Designing a minibinder against a DNA-binding phage-related protein from Mannheimia

Target sequence: MTKDLDLAVISFDEVLQQAMTNPHFKEEFDELRVQRELAQMLKQARLEKNLTQAQVAELSGINVKNISRLERGVVSPKYTTVVRYLNALGGSFQYVPHLG

Starting binder, 82 residues: MRYLRVKSLEAAVLALYRVVAEGSKALILEMGDGTVYALFDAEEEPEEPEEIPEVLEPGELSDEEFHELVEKARELRRKALQ

The binder's first helix lies against a largely hydrophobic target surface formed by Phe12, Val15, Leu16, Phe25, Phe29 and Leu32. Its second strand pairs with the target backbone at Ala8 and Ile10, and an acidic loop faces target Lys65, Arg69 and Arg72. Every structure, and every gain, loss or tie described here, is computed rather than measured.

Each design adds swaps to the baseline, the best binder so far. Residues belong to the binder unless identified as the target's.

1. E10Y+I28S+R77K. Glu10 hydrogen-bonds to target Asn22, Ile28 pairs with target Ile10 and rests on target Val15, and Arg77 bonds to the backbone of target Leu7. By prediction, this is probably a much worse binder. No reliable pose emerges. Serine offers less hydrophobic surface and favors strands less than isoleucine, but any of the swaps could be responsible.

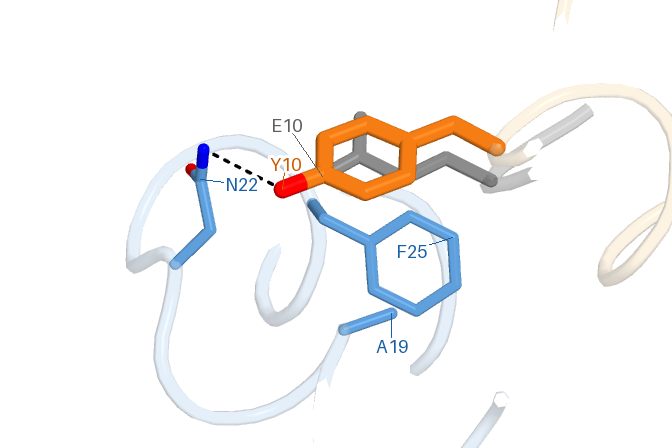
E10Y near target Asn22 and Phe25, with the old side chain gray, the new one orange and target residues blue. Throughout, dashed lines are the polar contacts of just the one model drawn; the text goes by what most predictions agree on, which may be fewer bonds.

2. L14F+R18K+G23D. Leu14 sits against target Phe25, Glu28, Phe29 and Leu32, Arg18 bonds to the backbone of target Val74, and Gly23 grazes target Phe12. The swaps are predicted to weaken binding greatly. The model cannot place the binder with confidence, so crowding by the Phe14 ring is only a conjecture.

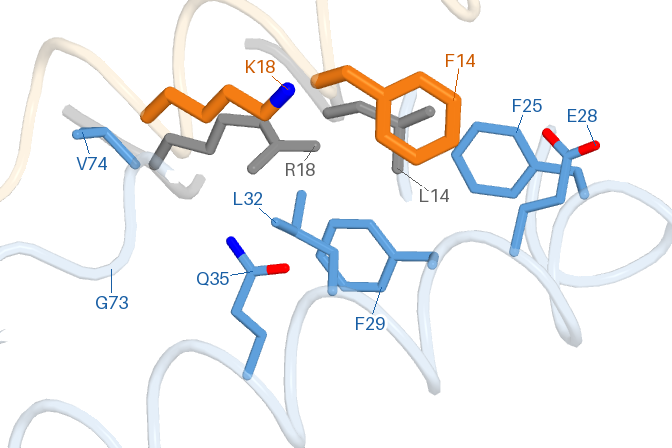
L14F and R18K with target Phe25, Glu28, Phe29, Leu32 and Val74.

3. A21G+L27N+E51D. The backbone of Ala21 bonds to target Arg36, Leu27 lies on target Val9, and Glu51 forms a salt bridge with target Arg69. The model reports improved binding to the target. Gly21 loses its bond and Asn27 stays on target Val9, while Asp51 bridges both target Arg69 and Arg72. Glu22 gains a salt bridge to target Arg33, and Val20 and Ala26 settle onto target Phe12. Better charge pairing and packing may both contribute. All three swaps enter the baseline.

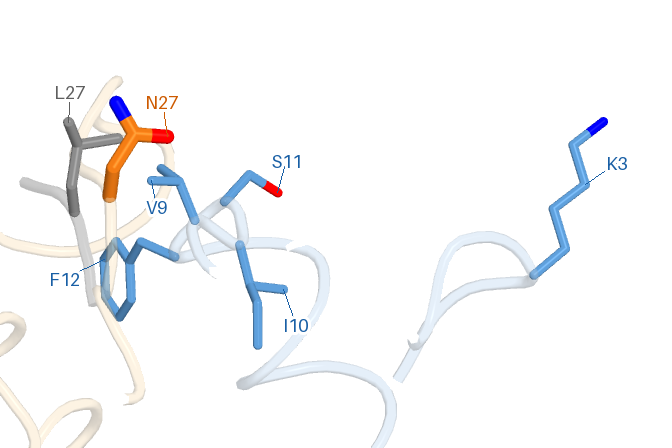
L27N beside target Val9, Ile10, Ser11 and Phe12.

4. G23N+S24L+L29Y. Loop residues Gly23 and Ser24 lightly brush the target around Phe12 and Asp13, and Leu29 covers target Ala8. It would seem that these swaps leave predicted affinity far lower. Tyr29 extends to target Val9, but Val20 and Ala26 slip off target Phe12, and Ala26 loses its backbone hydrogen bond there. The altered loop may disturb the start of the strand pairing.

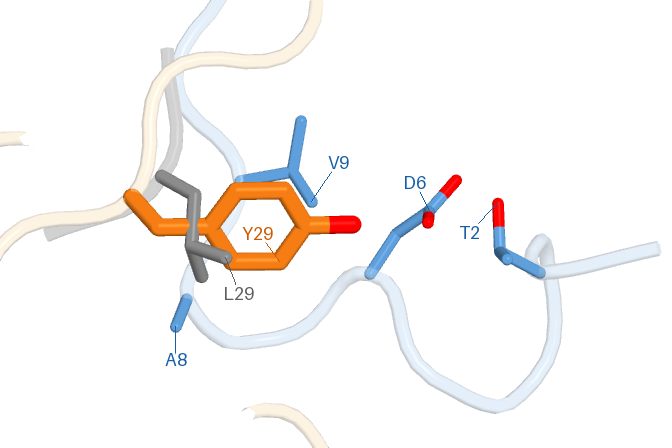
L29Y near target Asp6, Ala8 and Val9.

5. L9F+L14R+E48Q. Leu9 touches target Val15, Leu14 lies between target Phe25 and Leu32, and Glu48 forms salt bridges with target Lys65 and Arg72. The prediction points to a far worse binder. With no trustworthy pose, the effects of two bulkier helix residues and a lost loop charge cannot be separated.

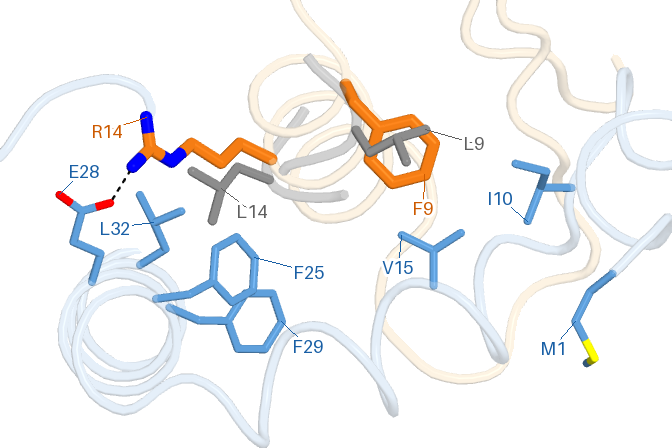
L14R and L9F with target Val15, Phe25, Glu28, Phe29 and Leu32.

6. L16M+Y17F+E48V. Leu16 rests on target Phe12. Tyr17 contacts target Phe29, Leu32, Arg33 and Arg36, bonding to the last through its backbone, and Glu48 pairs with target Lys65 and Arg72. The combination sharply weakens predicted binding. Met16 and Phe17 keep their packing, though the backbone bond goes. Val48 makes no lasting contact, and Glu47 loses a hydrogen bond to target Arg72, suggesting a loosened acidic loop.

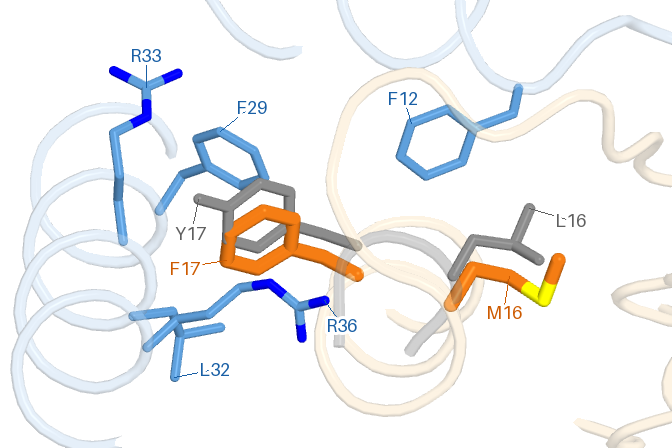
Y17F and L16M with target Phe12, Phe29, Leu32, Arg33 and Arg36.

7. V13M+L14F+G21A. Val13 nestles among target Phe12, Val15, Leu16 and Phe25, Leu14 fills the adjoining space, and Gly21 skims target Phe12 and Arg36. The model reports severely impaired binding and gives no dependable pose. Enlarging two neighboring side chains may hold the helix off the target.

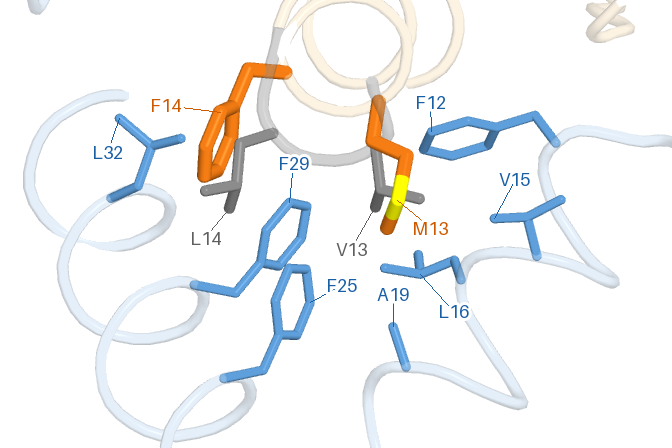
V13M and L14F among target Phe12, Val15, Leu16, Phe25, Phe29 and Leu32.

8. Y17W+E48T. Tyr17 lies along target Phe29, Leu32, Arg33 and Arg36, and Glu48 bridges target Lys65 and Arg72. The pair would seem to leave computed affinity lower. Trp17 additionally reaches target Phe12, but Leu14 loses contact with target Glu28 and Phe29, and Thr48 holds no partner. The larger ring may shift the helix, although the missing charge could equally be the cause.

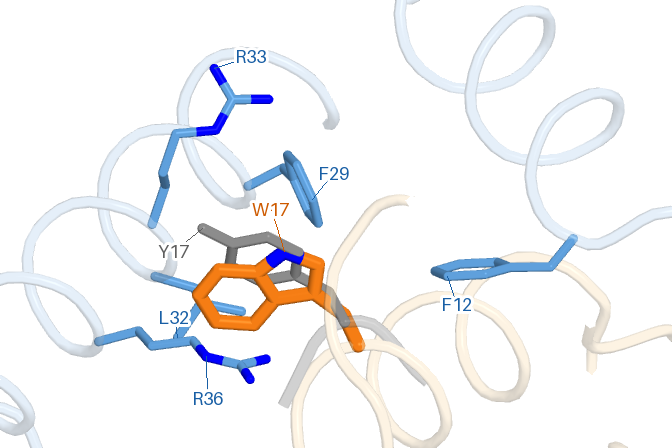
Y17W with target Phe12, Phe29, Leu32, Arg33 and Arg36.

9. L14Y+N27L+F66W. Leu14 contacts target Phe25, Glu28, Phe29 and Leu32, while Asn27 and Phe66 both touch target Val9. As modelled, this is probably a much worse binder. Its pose is unresolved. Every design so far with a ring at position 14 has fared this way, hinting at limited room, though each carries other swaps.

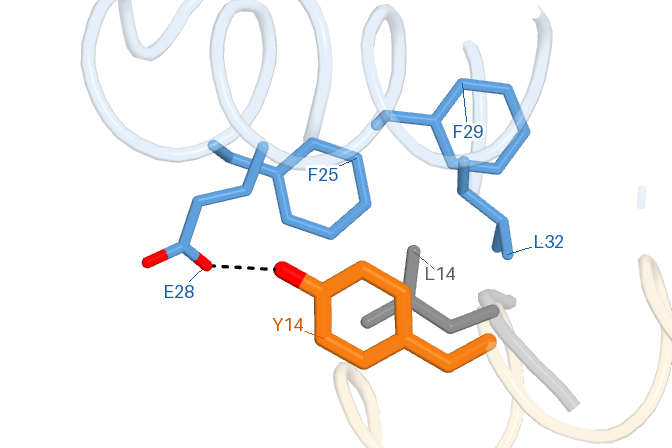
L14Y with target Phe25, Glu28, Phe29 and Leu32.

10. L14K+F66Y. Leu14 lies where the target's hydrophobic surface meets its acidic Glu28, and Phe66 rests on target Val9. The swaps are predicted to improve binding. Lys14 still packs against target Phe25 and Leu32 and adds a salt bridge to target Glu28. Tyr66 eases off target Val9 as Val70 meets it, and Val13 gains target Phe29. Lysine plausibly suits this boundary because it has a slender hydrocarbon stem and a charged tip. Arginine in design 5 has the same charge but a broader head, and different accompanying swaps. Both swaps join the baseline.

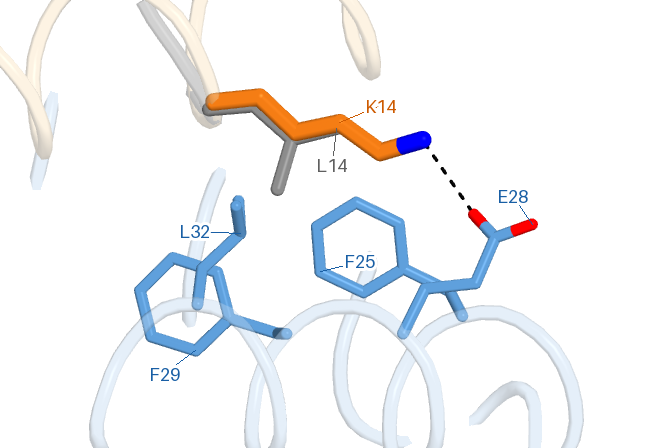
L14K with target Phe25, Glu28, Phe29 and Leu32.

11. K14E+L29V+P53A. Lys14 pairs with target Glu28, Leu29 covers target Ala8, and Pro53 grazes target Val74. The model indicates greatly impaired binding. Glu14 now places a negative charge beside target Glu28, Val29 moves to target Val9, and Ala53 loses touch. Repulsion in place of a salt bridge is the likeliest explanation.

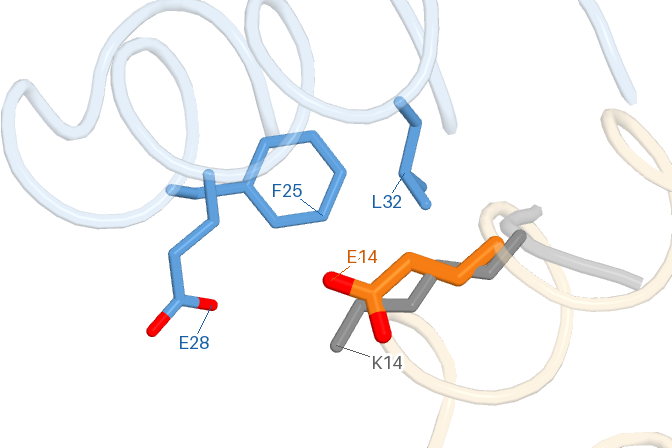
K14E with target Phe25, Glu28 and Leu32.

12. Y17F+R18Q+V20L. Tyr17 spans the target from Phe29 to Arg36, Arg18 hydrogen-bonds to target Arg36 and Gly73, and Val20 brushes target Phe12 and Arg36. It would seem that the swaps leave predicted affinity higher. Phe17 keeps the tyrosine's contacts, so the hydroxyl appears dispensable and Y17F alone is unlikely to explain design 6. Gln18 lies on target Leu32, Leu20 remains peripheral, and Asp51 now also packs against target Arg69. Removing a positive charge near target Arg36 may help. All three swaps pass into the baseline.

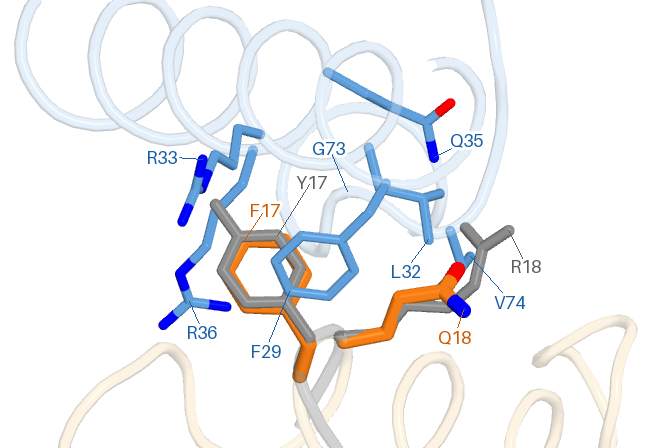
Y17F and R18Q with target Phe29, Leu32, Arg33, Gln35 and Arg36.

13. L9M+E22F+G23P. Leu9 only just reaches target Val15, Glu22 bridges to target Arg33, and Gly23 skims target Phe12. The prediction is for a probably neutral change. Met9 packs against target Val15, Pro23 against target Phe12, and Phe22 against target Phe12, Leu16 and Phe29. These gains may merely offset the salt bridges lost by residues 22 and 48. The baseline stands.

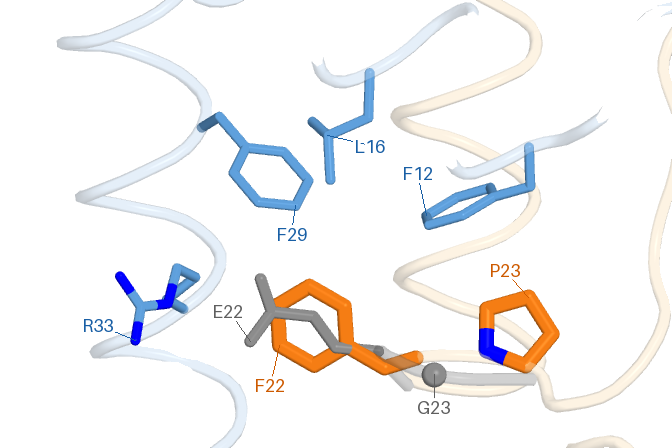
E22F and G23P with target Phe12, Leu16, Phe29 and Arg33.

14. L29I+E48D+R74H. Leu29 covers target Ala8, Glu48 bridges to target Arg72, and Arg74 contacts target Asp4 and Leu5. The swaps have essentially no effect on predicted binding. Ile29 shifts to target Val9, Asp48 trades the salt bridge for a backbone hydrogen bond to target Arg72, and His74 disengages. The contacts of Arg74 thus appear expendable, and the shorter acid seems tolerated. The baseline is retained.

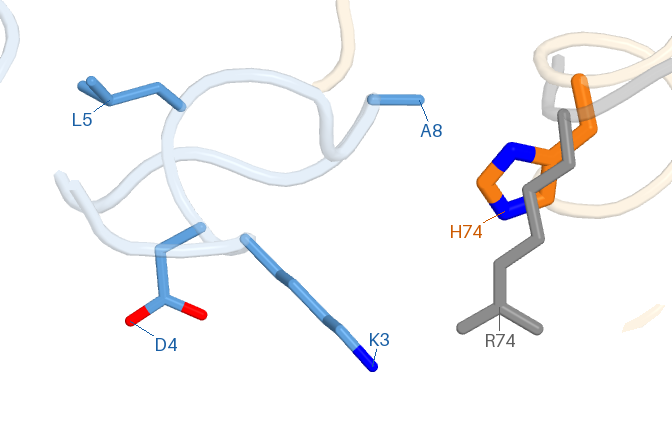
R74H near target Lys3, Asp4, Leu5 and Ala8.

15. E48A+H67E. Glu48 pairs with target Arg72, whereas His67 has no regular partner. The model reports impaired binding to the target. Neither new residue makes a stable contact, and Lys14 packs less against target Glu28. Losing negative charge opposite the basic patch is the more direct explanation, though an indirect effect of Glu67 remains possible.

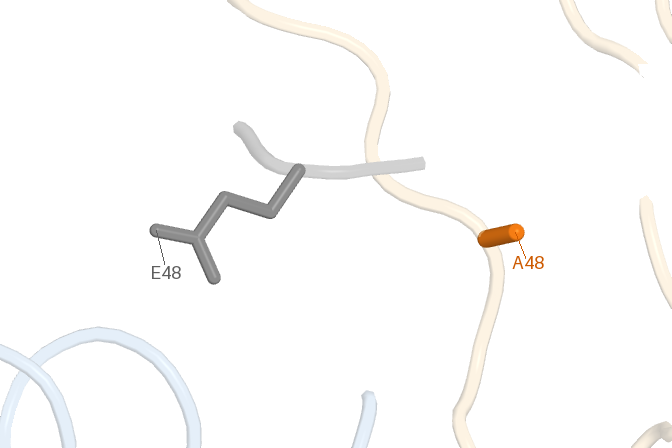
E48A, with the old binder laid onto the new pose and no target residue near enough to draw.

16. Q18F+L20I+E47M. Gln18 lies on target Leu32, Leu20 grazes target Arg36, and Glu47 holds target Arg72 by a salt bridge and a backbone hydrogen bond. The swaps would seem to leave modelled affinity lower. Phe18 spreads onto target Gly73 and Val74, Ile20 changes little, and Met47 packs against target Arg72 and Val74. However, residues 47 and 48 both lose their salt bridges, and the added hydrophobic contact apparently cannot compensate.

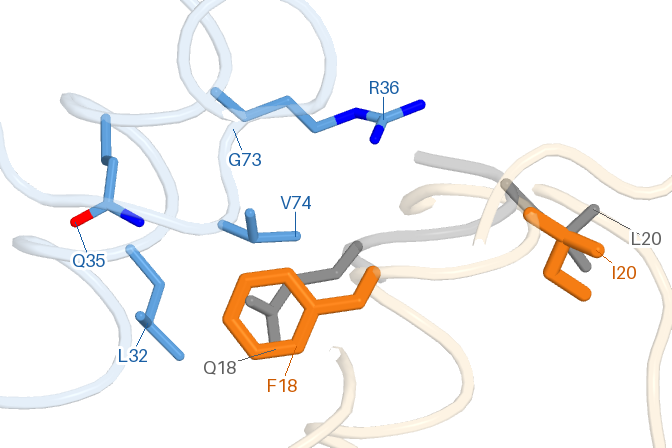
Q18F and L20I with target Leu32, Gln35, Arg36, Gly73 and Val74.

17. E22W+S24W. Glu22 pairs with target Arg33, and Ser24 brushes target Phe12. By prediction, this is probably a worse binder. Trp22 lies against target Leu16, Phe29 and Arg33 but gives up the salt bridge, while Trp24 finds no partner. Unlike Phe22 in design 13, the new ring does not pack on target Phe12, so it may recover less of what is lost.

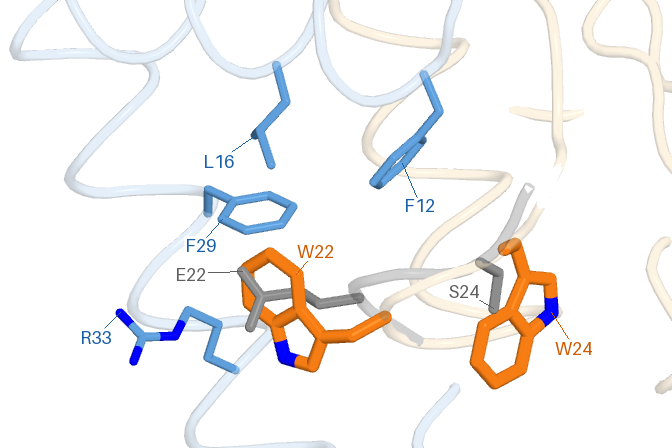
E22W and S24W with target Phe12, Leu16, Phe29 and Arg33.

The best binder overall is design 12, which carries L14K+Y17F+R18Q+V20L+A21G+L27N+E51D+F66Y. It has a confidently modelled interface and is predicted to bind far better than the starting binder.

Final sequence: MRYLRVKSLEAAVKALFQVLGEGSKANILEMGDGTVYALFDAEEEPEEPEDIPEVLEPGELSDEEYHELVEKARELRRKALQ

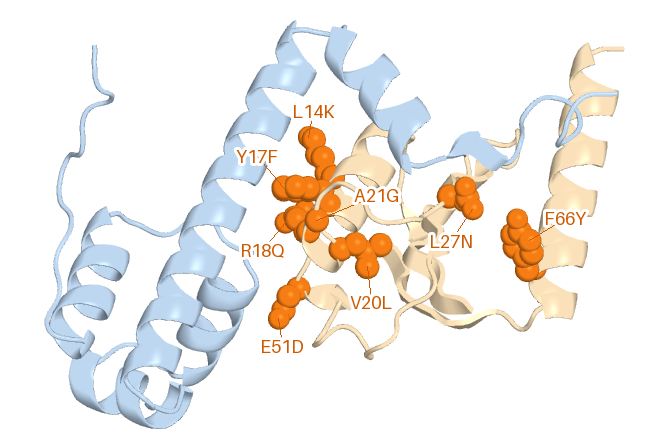
The final complex, with the target pale blue, the binder pale orange and side chains that differ from the start shown as orange spheres.

The predictions favor a close-fitting first helix: compact Val13 among the target's hydrophobic residues, Leu16 on target Phe12, and a single aromatic ring at 17 between target Phe29 and Arg36. Position 14 does best with lysine, which both packs and pairs with target Glu28, and neutral glutamine suits 18. They also favor intact backbone pairing from residues 26, 28 and 30 to target Phe12, Ile10 and Ala8. Acids are preferred at 47, 48 and 51, facing target Arg69 and Arg72, and Glu22 usefully meets target Arg33.

Swaps to avoid, on these predictions, are a ring, arginine or an acid at 14, uncharged residues at 47 or 48, and bulky residues at 24. Because the swaps come in groups, each preference is an inference, but extra hydrophobic contact gained at the expense of charge pairing brings no predicted improvement here.